# Lecture Notes: A Five-Helix Minibinder on a Rhodanese-Like Domain

## The target and its site

The target was a rhodanese-like domain-containing protein from Spirosomataceae, and the sequence shown may be only one domain of it. The binder was a 90-residue minibinder built from five helices. Structures and binding effects alike were computed, the latter from a model's own scoring of the interface; nothing was measured.

Target sequence: MTNSLRIWAVLGLLTLSWACAQRHSSDGTQQASLLPVIDTTGSDLDAAQAQEFIAAHPNAVILDVRTPDEFRAGHIRQATNINLYDSHFANQLATLDRGKTYVVHCAAGLPNGRSRKAIALMDSLGFKQTHHLNGGFSAWQQAGQPVVKQP

Starting binder: SDEEEIKAMYARMFRLLRNNKEYRELAKYLIKSGLANDIADELEDVIKEKGIKTFRDVRKEKRRILDELLKKDKELRKLYDRVREKLKQQ

A model of the two together, with the target as the first chain:
């Protein structure tokens, strides 16, 4: 399926949100106001942890697996962009230093998102230290973290 | 039928794209941020994993994904709410 058709489907499905007469989302099942404790020695980082991690590890590579157009519209400073949709994605990963530390993200960091798929492939290729930016670029922006754009 | 609902969905989408600047801004944000692609990927994978066959169930999964993102992305929530408010003023 082409990217255009997929985008139209998402936009179309969105129009159904305002006409719904059904009950909204389920009742509030989560009342815990505390964020989960995230082990920074593990694989997952929230936006604040990722910013601190990147600042503390200047040799870590920020790997943005979104499309070039998404990257141009806004990205984390000094990020490397390798498009997960590129048919040569695995070959491009193979050119990277597998001994370095990576912070990998897509737009939203959803369970089946581009960044999770990228990390799975990087693990299979022998990458030693990969971290996921939970919530992706969206969470980075919502935390007020620095963003750059390319015209 | 599902086919009729899908056709109606696309007709509404194109009408909003033409006539509603708030919807155009929301669409622009979803595309440029990459959220639209992430939603598409998540939905396609969930449909496949759960063996979803009906448009009703596709709508339910889309709603779950959208609700999660609306909690996390203040700009998405703002743009989404602007469209909702505009449509209510109709």

The target's site centered on a greasy helix, R6 to W18. Around it lay the loop from C106 to G113, the residues R114 and K117 just beyond, and a later helix containing F137, S138, Q141 and Q142. In the starting model, binder helices 1, 2, 4 and 5 gathered around the greasy helix, while binder helix 3 faced the loop and its charged neighbors.

Each candidate was built on the incumbent, the best design so far. A substitution was carried forward only when it was predicted to improve on that incumbent.

## The loop before helix 5, and the loop-facing helix 3

The first candidate was D73N. Binder D73, in the loop before helix 5, hydrogen-bonded to target S138 and Q142 and also packed against Q142. Looking at D73N, the predicted binding verdict was strongly unfavorable, and the incumbent stood. The model settled on no reliable placement, so there were no new contacts to read. Asparagine is close to aspartate in size, which makes the lost negative charge the likeliest culprit.

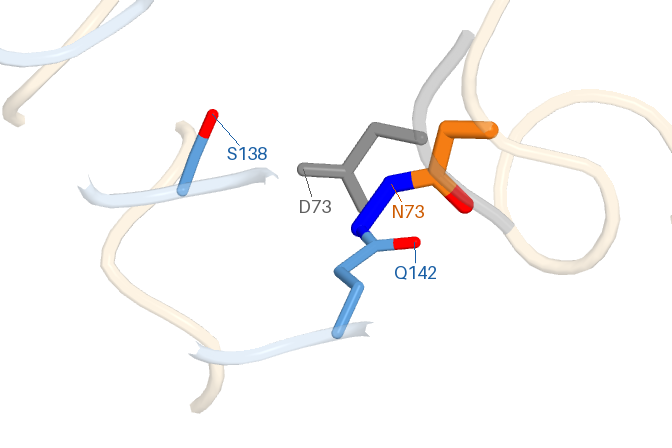
Close-up of D73N beside target residues S138 and Q142, with the old side chain in gray, the new one in orange and the target's residues in blue. Throughout, dashed lines are the polar contacts of just the one model drawn; some don't hold up in repeat predictions, and the text doesn't count them.

Next came A36V. Binder A36, on helix 3, only grazed target I7 and V10. In the A36V variant, predicted recognition of the target was far poorer, and alanine stayed. Again the model gave no dependable arrangement to inspect. Valine is bulkier, so crowding is a reasonable guess, but no contacts were available to confirm it.

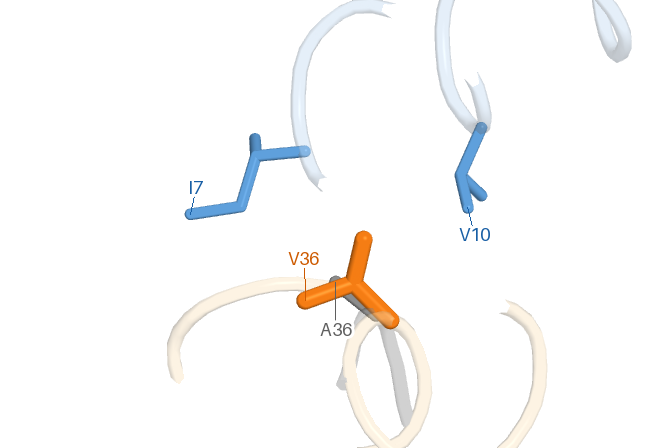
Close-up of A36V beside target residues I7 and V10.

The third candidate was D38I, also on helix 3. Binder D38 hydrogen-bonded to the backbone of target A107 and A108, packed on both, and formed a salt bridge with R114. Making D38I in this binder sent predicted binding down by a wide margin, so the aspartate was kept. No trustworthy pose emerged. Isoleucine has neither the charge to pair with R114 nor a polar group to hydrogen-bond with the loop, which probably accounts for the drop.

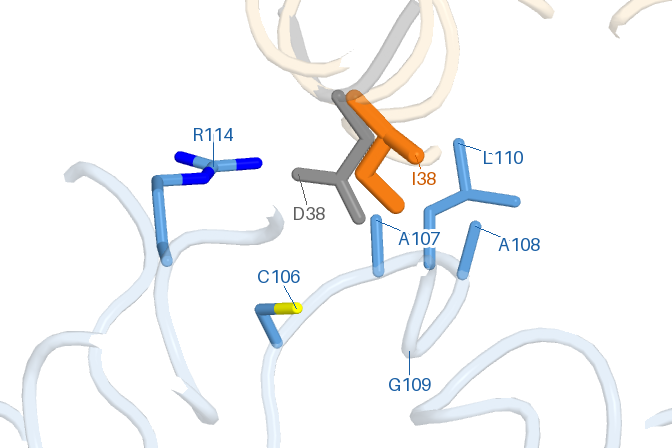
Close-up of D38I, laid onto the earlier design's pose, beside target residues C106, A107, A108, G109, L110 and R114.

## Helices 4 and 1 along the greasy helix

K62F moved attention to helix 4. Binder K62 packed on target L13 and hydrogen-bonded to that residue's backbone and to S17. Introducing K62F was predicted to raise binding to the target, and F62 entered the incumbent. The phenylalanine gave up both hydrogen bonds but packed on L13 and L14. Elsewhere, binder Y80 gained hydrogen bonds to S17, and binder R64 came to rest on target L34. A nonpolar ring likely suits this leucine-rich surface better than a charged lysine.

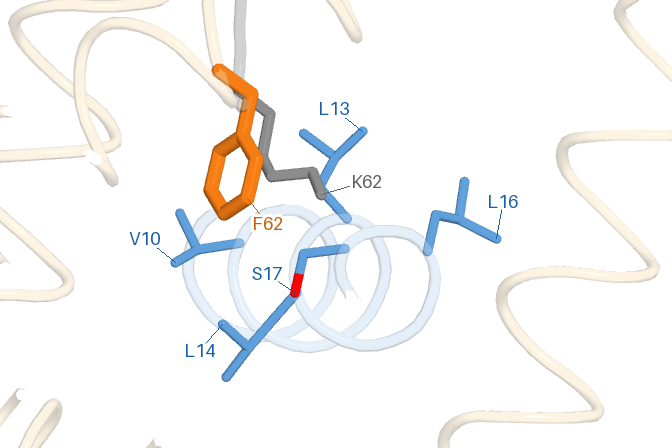
Close-up of K62F beside target residues V10, L13, L14, L16 and S17.

On helix 1, the substitution was R12K. Binder R12 packed on target T15 and hydrogen-bonded to its backbone. Looking at R12K, the predicted binding verdict was neutral, so arginine remained. Lysine reproduced both contacts, although binder D38 lost its touch on C106 and R64 its touch on L34. The shared positive charge and hydrogen-bonding ability probably made the two interchangeable here.

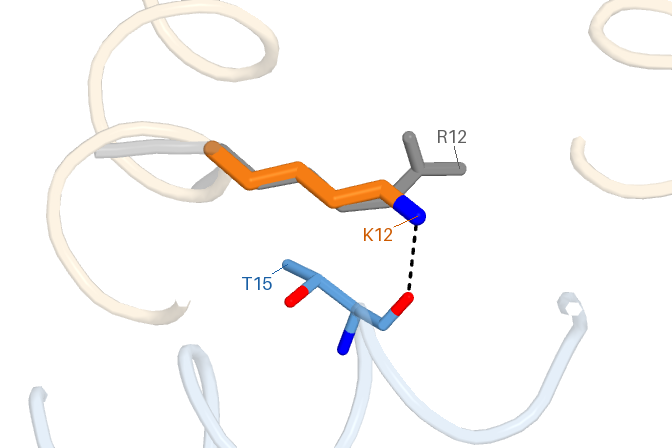
Close-up of R12K beside target residue T15.

## The acidic side of helix 3, and position 73 again

E42K reversed a charge on helix 3. Binder E42 packed on target L110 and N112 and hydrogen-bonded to N112 through both its backbone and its side chain. In the E42K variant, predicted recognition of the target was far poorer, and the glutamate was retained. The whole pose shifted, and K42 held no steady contact with the target. Backbone hydrogen bonds from binder S33 to R66 and from binder G34 to R114 disappeared too. The swap from negative to positive is the plainest explanation.

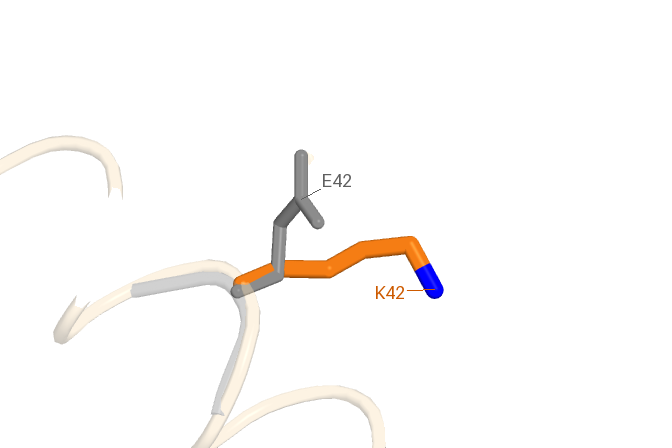
Close-up of E42K, with the old binder laid onto the new pose and no target residue close enough to be drawn.

D73N then returned, this time with F62 in place. In this incumbent, binder D73 still hydrogen-bonded to target S138 and Q142. Making D73N in this binder again brought predicted binding down, and the aspartate stayed. Here there was a pose to examine: N73 merely brushed S138 and Q142, and binder E42 lost its hydrogen bonds to N112. New contacts, including a backbone hydrogen bond from binder K72 to Q142, did not offset this. As before, the missing charge is the likeliest reason.

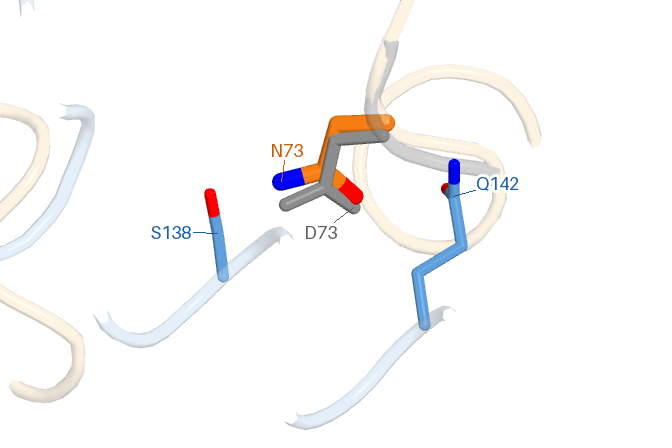
Close-up of D73N beside target residues S138 and Q142, in the design carrying F62.

## From helix 4 back to helix 3

The next candidate, F55L, trimmed an aromatic residue on helix 4. Binder F55 packed on target L13 and L16. Introducing F55L was predicted to leave binding to the target intact, and phenylalanine was kept. L55 only skimmed L13, while binder R59 gained a hydrogen bond to the backbone of L16. Leucine is smaller but still nonpolar, which may be enough at this spot.

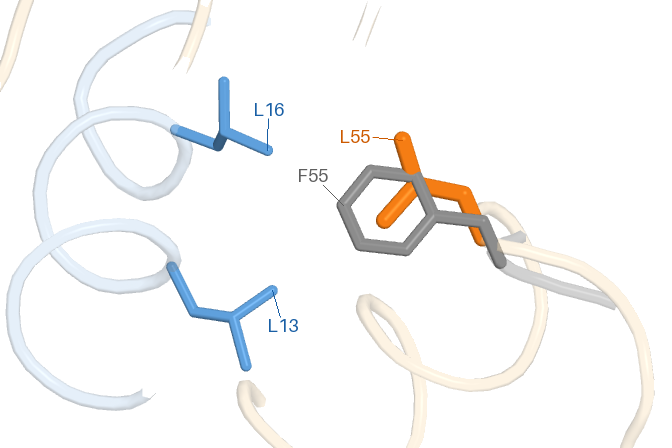
Close-up of F55L beside target residues L13 and L16.

E44V removed a charge from helix 3. Binder E44 packed on target R6 and formed a salt bridge with it. Looking at E44V, the predicted binding verdict was neutral, so the incumbent did not change. V44 made no lasting contact with the target. Binder D41 also pairs with R6, and that may have cushioned the loss.

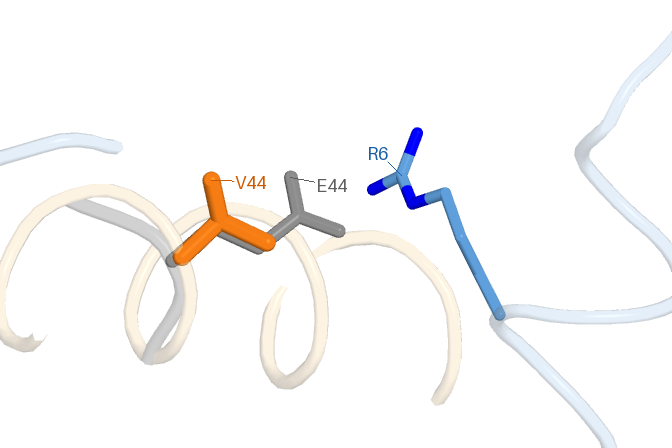
Close-up of E44V beside target residue R6.

Then came N37W, on the same helix. Binder N37 hydrogen-bonded to target E70, packed on Y85, and made a backbone hydrogen bond to R6. In the N37W variant, predicted recognition of the target was far poorer, and asparagine stayed. W37 did pack on N3, I7 and Y85, but the bonds to E70 and R6 were gone, as were backbone hydrogen bonds from binder S33 and K74. The much larger side chain probably disturbed a spot suited to a small polar one.

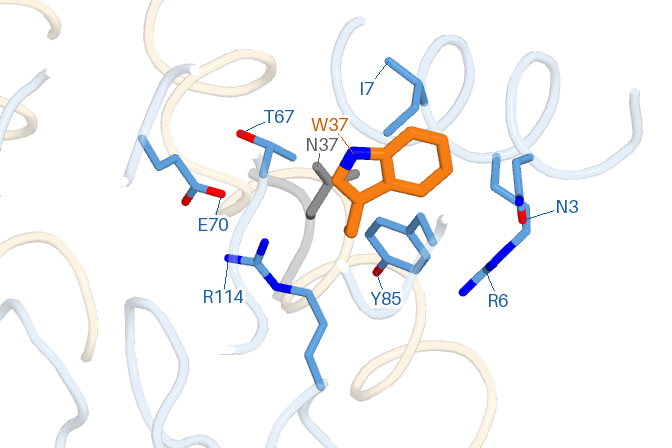
Close-up of N37W beside target residues N3, R6, I7, T67, E70, Y85 and R114.

## The end of helix 2, and helix 5

S33M lay at the end of helix 2. Binder S33 touched the target only through a backbone hydrogen bond to R66. Making S33M in this binder took predicted binding up, and M33 joined the incumbent. The backbone bond survived, and the new side chain packed on F137, S138 and Q141. A longer, nonpolar side chain likely covers target surface that serine could not reach.

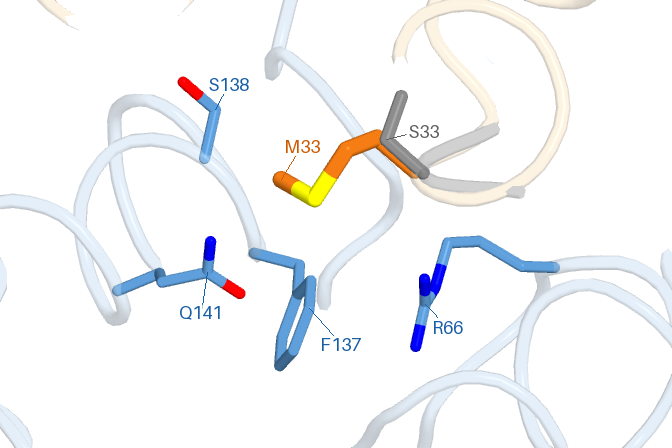
Close-up of S33M beside target residues R66, F137, S138 and Q141.

On helix 5, the substitution was Y80Q. Binder Y80 packed on target L14, S17 and W18, and hydrogen-bonded to S17 and to W18. Introducing Y80Q was predicted to leave binding to the target intact, and tyrosine was retained. Q80 kept only its packing on W18. With so much contact lost, the contacts do not explain why the prediction held steady.

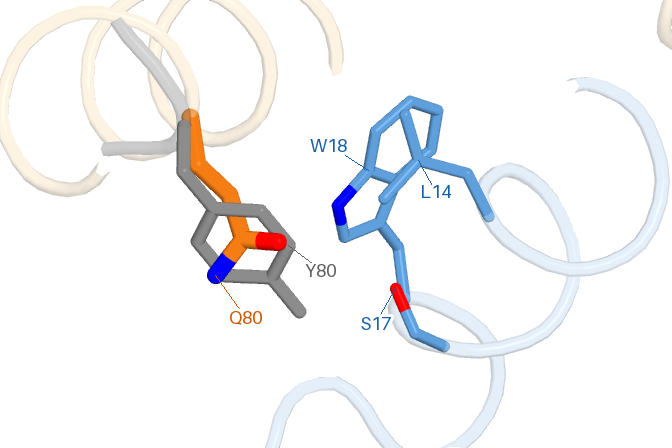
Close-up of Y80Q beside target residues L14, S17 and W18.

V83T followed, one helical turn along. Binder V83 packed on target W18. Looking at V83T, the predicted binding verdict was neutral, and valine stayed. T83 packed on W18 as well, plausibly because the two side chains are so alike in size.

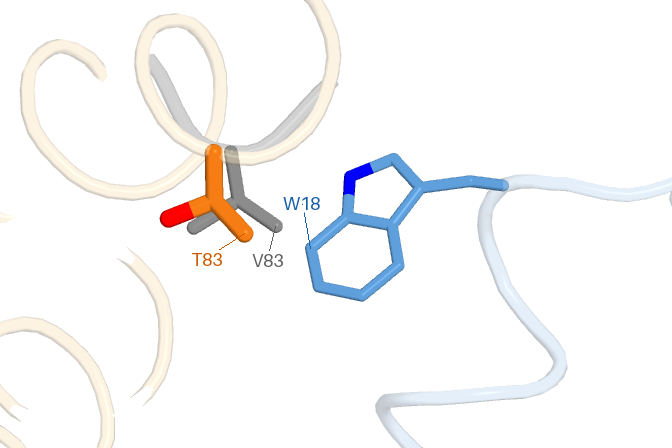
Close-up of V83T beside target residue W18.

E75R was another charge reversal, near the start of helix 5. Binder E75 made only fleeting contact with target Q142. In the E75R variant, predicted recognition of the target was intact, and the glutamate stayed. R75 brushed Q141 and Q142 just as lightly, so its charge probably had little to act on.

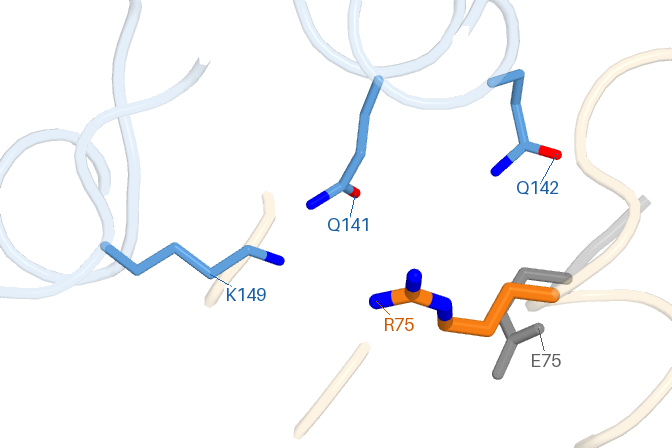
Close-up of E75R beside target residues Q141, Q142 and K149.

## Helix 3 near K117, and two further positions

D45S returned to helix 3. Binder D45 formed a salt bridge with target K117. Making D45S in this binder moved predicted binding up, and S45 was carried forward. The serine gave up the salt bridge and packed on N112 instead. Those contacts alone do not show why the exchange was favored.

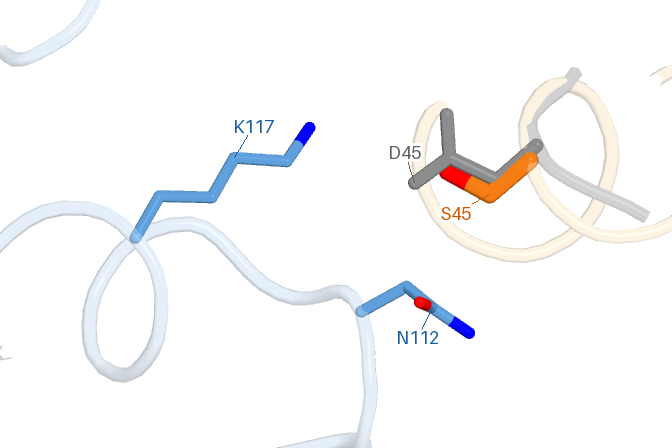
Close-up of D45S beside target residues N112 and K117.

I31H tested helix 2. Binder I31 packed on target I7. Introducing I31H was predicted to leave binding to the target intact, and isoleucine remained. H31 packed on I7 too, so that contact evidently does not demand a purely nonpolar side chain.

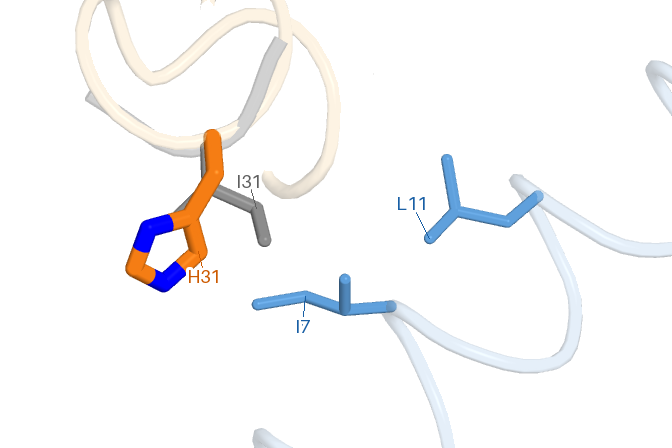
Close-up of I31H beside target residues I7 and L11.

K74Q was made at the start of helix 5. Binder K74 reached target Q142 through a backbone hydrogen bond. Looking at K74Q, the predicted binding verdict was neutral, and lysine stayed. Q74 kept the same bond, as might be expected when the side chain is not the part making it.

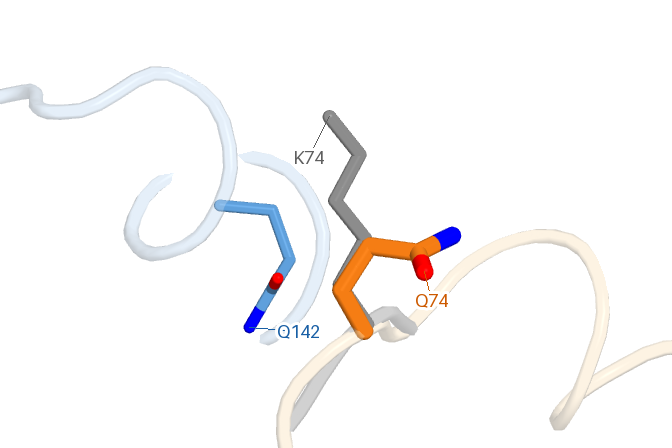
Close-up of K74Q beside target residue Q142.

## The whole interface

The overall best design was the incumbent carrying K62F, S33M and D45S. It was predicted to bind far better than the starting binder, with a confidently modelled interface.

Final binder: SDEEEIKAMYARMFRLLRNNKEYRELAKYLIKMGLANDIADELESVIKEKGIKTFRDVRKEFRRILDELLKKDKELRKLYDRVREKLKQQ

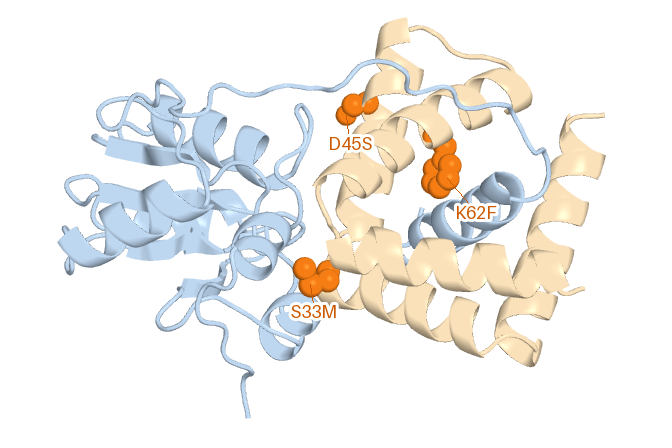
The whole final complex, with the target in pale blue, the binder in pale orange, and the side chains that differ from the start as orange spheres.

## What this target wants from a binder

Against the target's greasy helix, the predictions favor nonpolar side chains, most clearly an aromatic one at binder position 62. Position 55 accepted leucine in place of phenylalanine. At position 33, they favor a long nonpolar side chain that reaches F137 and its neighbors.

Facing the loop and R114, they favor keeping the acids D38 and E42, the small polar N37 and the small A36. D73 should stay an aspartate beside S138 and Q142, since asparagine fared worse in both backgrounds. Not every acid matters equally: E44 could be replaced without predicted cost, and serine was preferred to aspartate at 45, for reasons the contacts leave open.

Positions 12, 31, 74, 75, 80 and 83 tolerated the single change tried at each, which does not make them free to vary. What to avoid, on these predictions, is added bulk at 36 or 37, and removing or reversing the charge at 38, 42 or 73.